# Nanobody variants against the helical face of LGAS_1451

The nanobody covers a mostly helical surface of UPF0342 protein LGAS_1451 from Lactobacillus gasseri, where nonpolar side chains lie among glutamines, asparagines and charged residues.

Target sequence: MVNIYDNANQMAKDLQETEQFKDLKKSLENLKNKPESLDLYQRMDKLQQQILAAQNSGQPLSDDVKKEYQKINEEVRNNDELKDMITKEQALFQMINDVQQAMTKPIGDLYDDLKAK

Starting nanobody: EVQLVESGGGLVQPGGSLRLSCAASGFTVDDFSMSWVRQAPGKGLEWIGRINFEGNTSYNPSLESLVTISRDNSKNTLYLQMNSLRAEDTATYYCARDWVWTGYLASLNGMDVWGQGTTVTVSS

Numbering is sequential along each chain and follows no antibody scheme. Initially, the binder's CDR1 sits near target Y69 and R77, CDR2 reaches from target N73 to Q94, and CDR3 covers target M44, Q48, I51 and F93.

All structures and binding effects here are computed and would need testing by experiment. Each design is compared with the reference, the best variant so far, beginning with the starting nanobody.

## Design 1: F53→L, E54→Q

With F53→L and E54→Q in CDR2, predicted affinity is about unchanged, and the reference stays. The smaller L53 keeps target N73 but loses V76 and I86. Q54 rests against target K83 as the glutamate does, suggesting that the negative charge adds little.

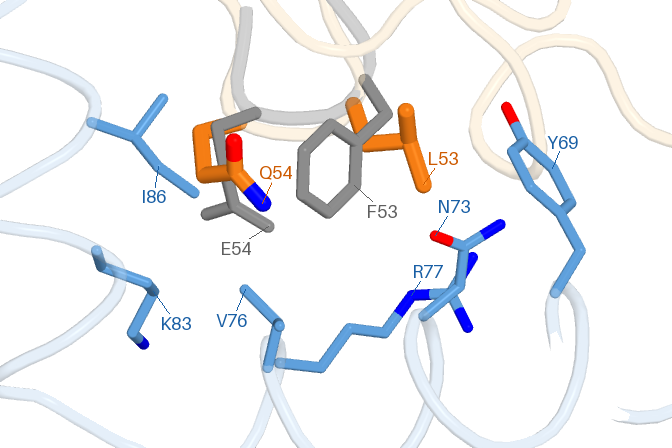
F53→L and E54→Q near target N73, V76, K83 and I86, with old side chains gray, new ones orange and target residues blue. The close-ups each come from a single predicted structure, whose polar contacts are dashed; the text goes by what most predictions agree on, which may be fewer bonds.

## Design 2: D31→N

D31→N in CDR1 is predicted to bind about as tightly and is not kept. A hydrogen bond replaces the salt bridge to target R77, while the repulsion from target E74 disappears. These effects may cancel.

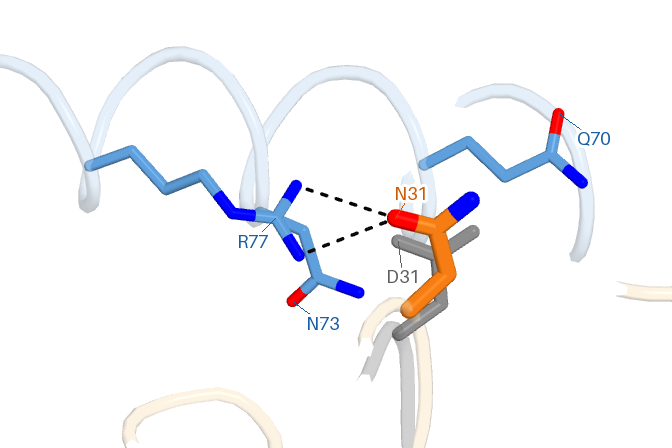
D31→N beside target Q70, N73 and R77.

## Design 3: W99→L, V100→F, W101→F, G103→S

These four CDR3 mutations are expected to hurt greatly and are discarded. In the reference, binder W99 lies against target I51, L61, K66 and Y69, and binder W101 against target M44, L47 and I72. The variant has no reliable modelled placement, so contacts cannot identify the cause.

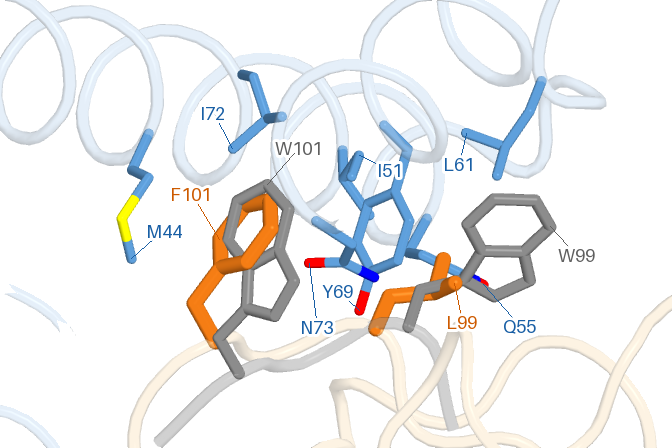
W101→F and W99→L among target M44, I51, L61, Y69 and I72.

## Design 4: Y104→S, G110→L

Predicted affinity decreases with Y104→S and G110→L in CDR3, so neither is kept. L110 gains packing against target I51, Q55 and L61 but loses the backbone hydrogen bond to Q55. S104 gives up the tyrosine's contact with target F93. Either loss could outweigh the gain.

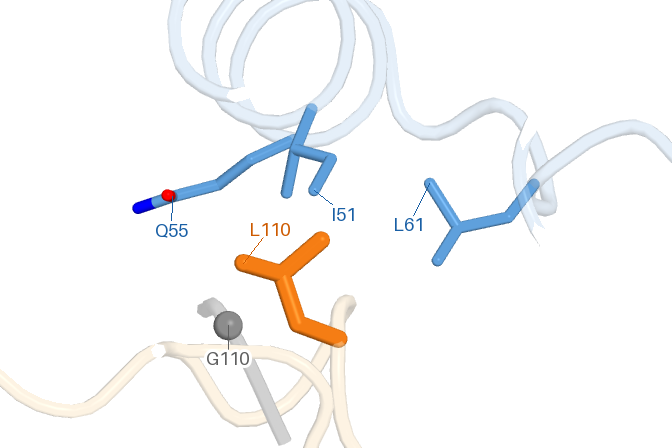
G110→L beside target I51, Q55 and L61.

## Design 5: W101→H, T102→M

The CDR3 pair W101→H and T102→M is predicted to bind far more weakly and is dropped. It replaces the large ring against target M44, L47 and Y69 and the small polar residue beside target E89. No dependable bound structure emerges to show which change matters.

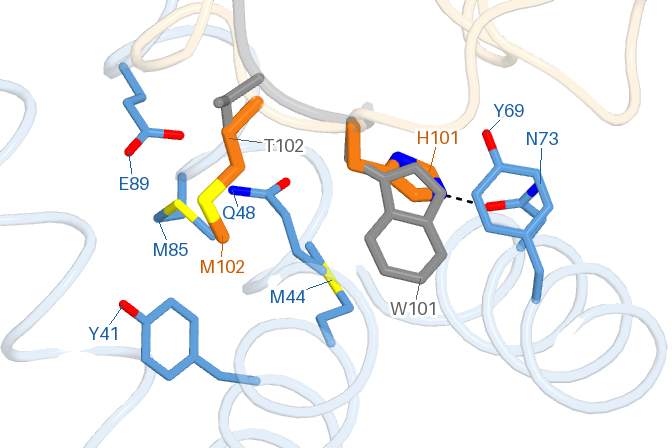
W101→H and T102→M near target M44, Q48, Y69 and E89.

## Design 6: W101→F, Y104→R

Predicted affinity increases with W101→F and Y104→R, making this the reference. F101 preserves the packing against target M44, L47, Q48, Y69 and I72, though it lacks tryptophan's hydrogen bond to N73. R104 still meets target F93 and adds salt bridges to D45 and E89. That charge pairing plausibly drives the gain, but neither mutation is tested alone.

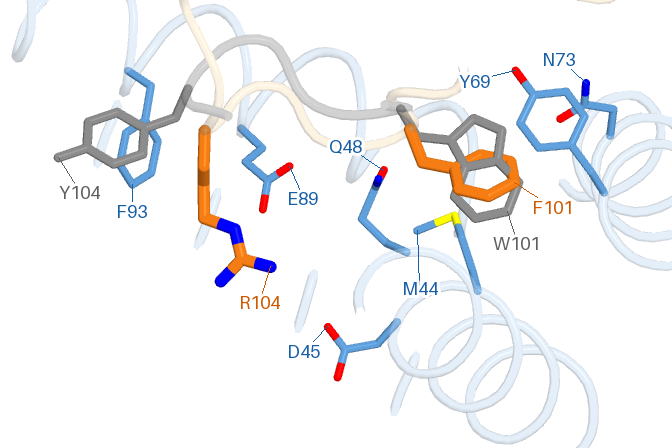
W101→F and Y104→R with target M44, D45, Y69, E89 and F93.

## Design 7: W99→L, F101→L

W99→L with F101→L is expected to hurt, and the reference holds. L99 loses target K66, while L101 no longer packs against target Q48 or I72. Two leucines may fill this surface less fully than two aromatic side chains.

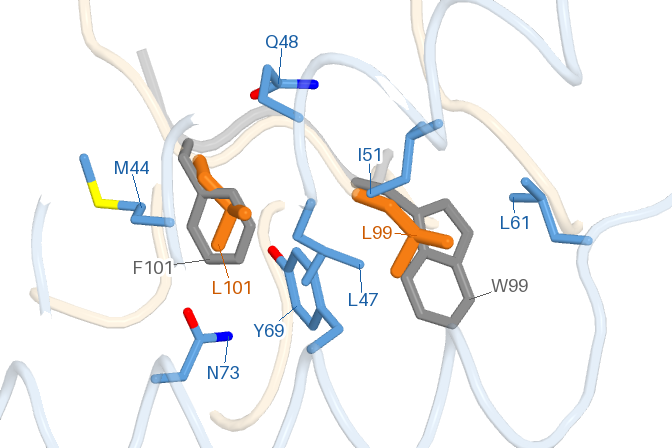
F101→L and W99→L among target M44, L47, I51, L61 and Y69.

## Design 8: E54→L

E54→L is predicted to bind more tightly and enters the reference. Where glutamate touches only target K83, leucine also reaches V76, R77 and I86. Despite its positive charges, this patch appears to reward nonpolar packing, probably helped by the long carbon stems of lysine and arginine.

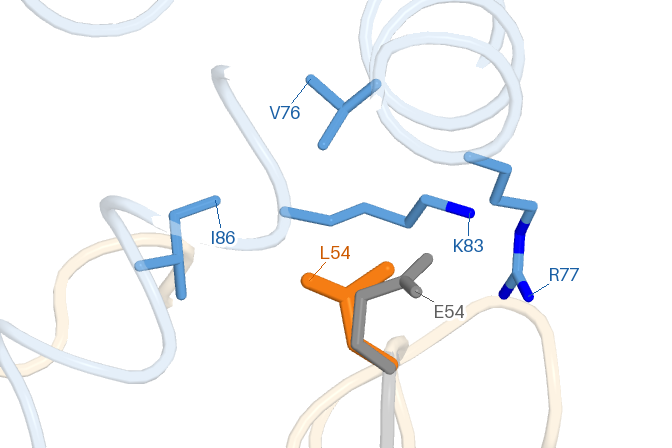
E54→L beside target V76, R77, K83 and I86.

## Design 9: D31→L, S33→W, T57→S, T102→R

Predicted affinity decreases with these mutations across all three CDRs, and none is kept. R102 gains salt bridges to target D45 and E89, and binder W33 reaches target Q90. However, L31 and S57 lose backbone hydrogen bonds to target Y69 and Q90, respectively. The added arginine may offer little where binder R104 already pairs with both acids.

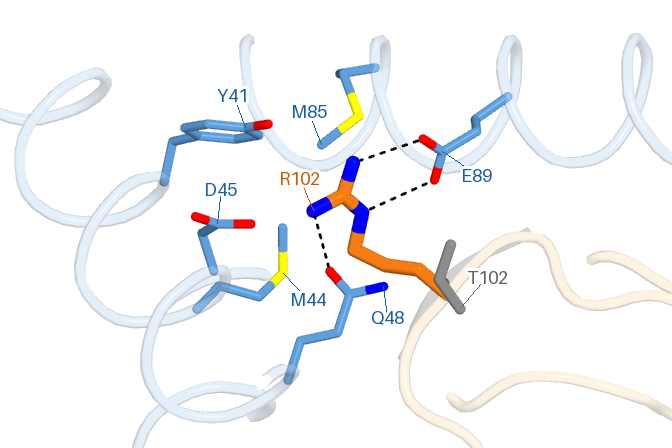
T102→R near target Y41, M44, D45, Q48 and E89.

## Design 10: S58→N, D98→A, G103→A, G110→N

Together, these binder mutations are expected to help slightly, and all four enter the reference. In CDR2, N58 adds a hydrogen bond to target Q94. In CDR3, A103 adds packing against target Q90, while binder positions 98 and 110 keep their earlier contacts. The small gain cannot be assigned to one mutation.

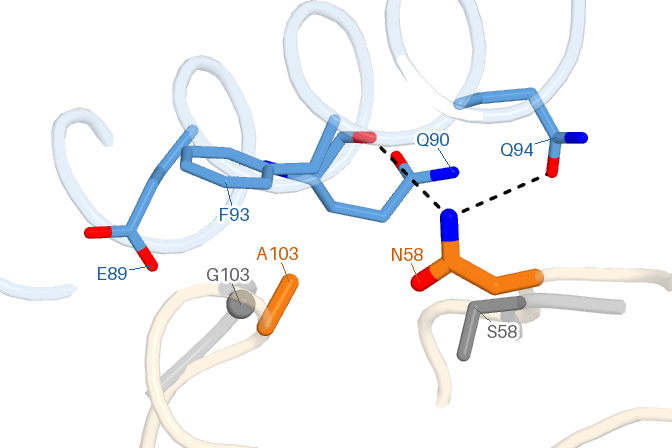
G103→A and S58→N with target E89, Q90, F93 and Q94.

## Design 11: N56→V, W99→L, R104→L, L105→F

This combination is predicted to bind more weakly and is set aside. L104 keeps target F93 but forfeits the salt bridges to D45 and E89, and binder V56 cannot make asparagine's hydrogen bond to target T87. L99 retains tryptophan's partners and F105 adds target L52, so the lost polar interactions are a plausible cause.

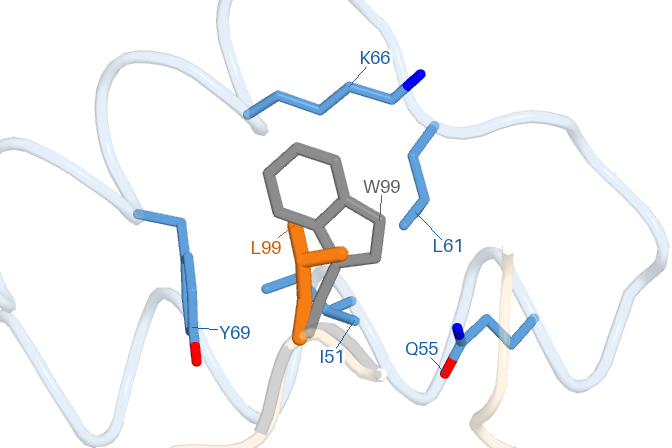
W99→L among target I51, L61, K66 and Y69.

## Design 12: A98→S, L105→R, L108→P, N109→D

Predicted affinity holds roughly steady with these CDR3 mutations, leaving the reference in place. R105 keeps target Q48, adds Q49 and L52, and forms a salt bridge with D45. The other three positions make little or no target contact. The contacts do not explain the absence of a gain.

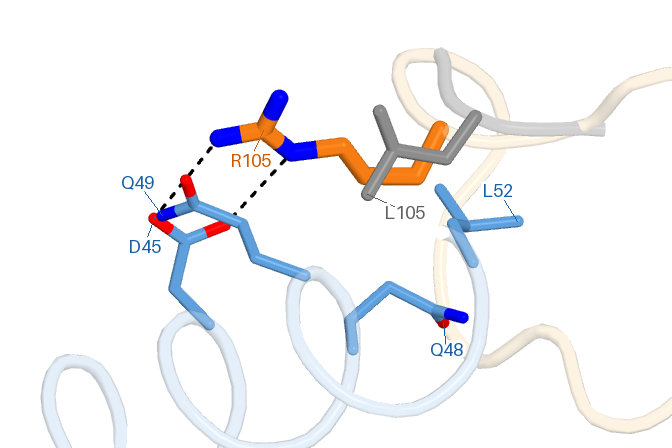
L105→R beside target D45, Q48, Q49 and L52.

## Design 13: N56→S, F101→Q

N56→S with F101→Q is expected to make little difference and is not adopted. S56 loses the hydrogen bond to target T87. Binder Q101 gives up target L47 and I72, but its amide hydrogen-bonds to Q48 and N73, which may compensate.

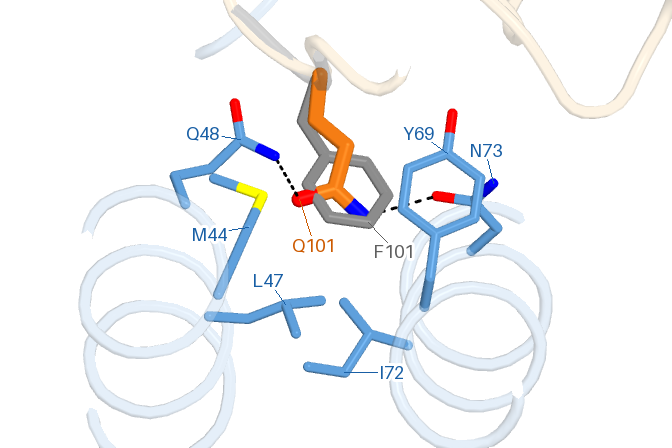
F101→Q among target M44, Q48, Y69 and N73.

## Design 14: D31→N, L54→N, N58→L, A103→R

Predicted affinity decreases sharply with this set, which is discarded. It alters binder residues that pair with target R77, pack against K83 and I86, hydrogen-bond to Q94 and sit against Q90. Lost packing or crowding by arginine could contribute, but the modelled placement is too uncertain to tell.

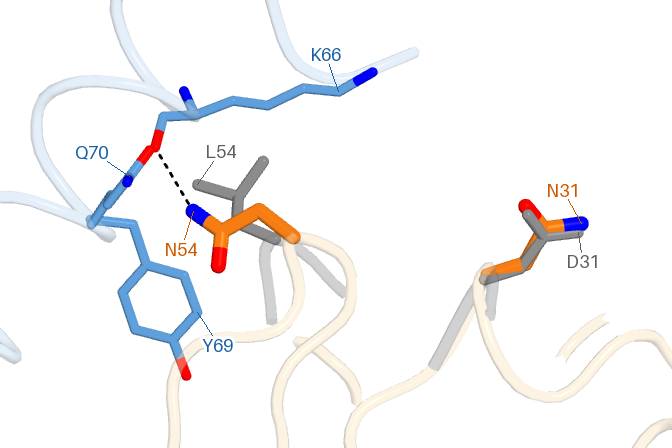
L54→N and D31→N with target K66, Y69 and Q70, the old binder overlaid on the new pose.

## Design 15: N58→S, V100→F, F101→L, N110→G

This variant is predicted to bind about as tightly as the reference, which stays. S58 and G110 preserve the hydrogen bonds to target Q94 and Q55. L101 loses target L47, I72 and N73, perhaps offset by its new packing against Q48 and that of binder F100 against target Q55.

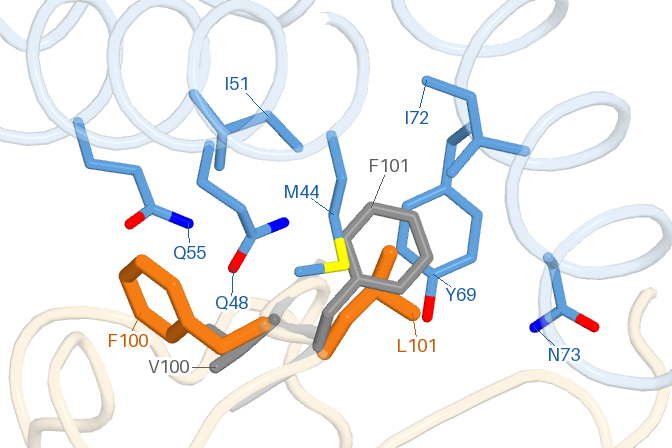
F101→L and V100→F near target M44, Q48, Q55 and Y69.

## Design 16: D31→Q

D31→Q leaves predicted affinity essentially level and is not kept. Q31 loses the salt bridge to target R77 but retains backbone hydrogen bonds to Y69 and N73. As with asparagine, the charge here seems dispensable.

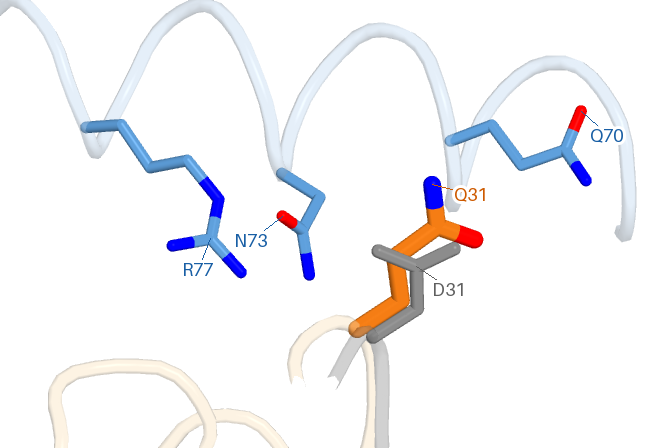
D31→Q beside target Q70, N73 and R77.

## The resulting nanobody

Design 10 is the best overall and is predicted to bind far more tightly than the start, with a confidently modelled interface. It carries E54→L, S58→N, D98→A, W101→F, G103→A, Y104→R and G110→N.

Final sequence: EVQLVESGGGLVQPGGSLRLSCAASGFTVDDFSMSWVRQAPGKGLEWIGRINFLGNTNYNPSLESLVTISRDNSKNTLYLQMNSLRAEDTATYYCARAWVFTARLASLNNMDVWGQGTTVTVSS

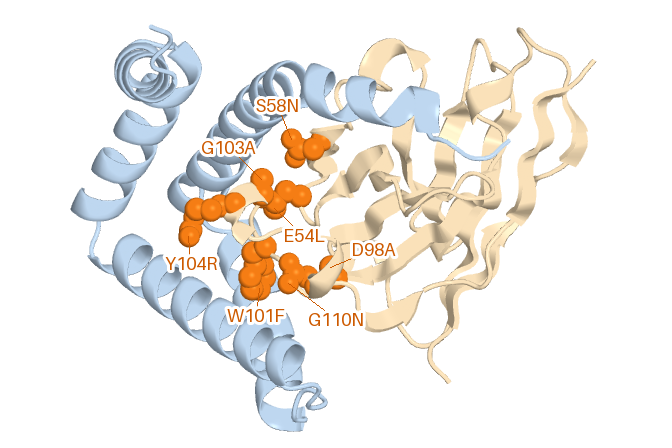
The final complex, with the target pale blue, the binder pale orange and side chains that differ from the start as orange spheres.

## What this target wants from a binder

The predictions favor leucine at binder position 54, against target R77, K83 and I86, the only gain isolated by a single mutation. In CDR3, they favor arginine at 104, bridging target D45 and E89, together with phenylalanine at 101 against target M44, L47, Y69 and I72. Glutamine or leucine at binder position 101 is tolerated in some combinations.

Tryptophan is the safer choice at binder position 99, since every design with leucine there has lower predicted affinity, though always alongside other mutations. Small residues appear to suit binder positions 102 and 103, while 31 and 58 accept different polar side chains.

The predictions argue against combinations that shrink both CDR3 aromatics at 99 and 101, strip the salt bridges from 104, or put bulky residues at 102 or 103. Extra contacts alone do not ensure tighter predicted binding: neither design that brings a second arginine to target D45 improves on its reference.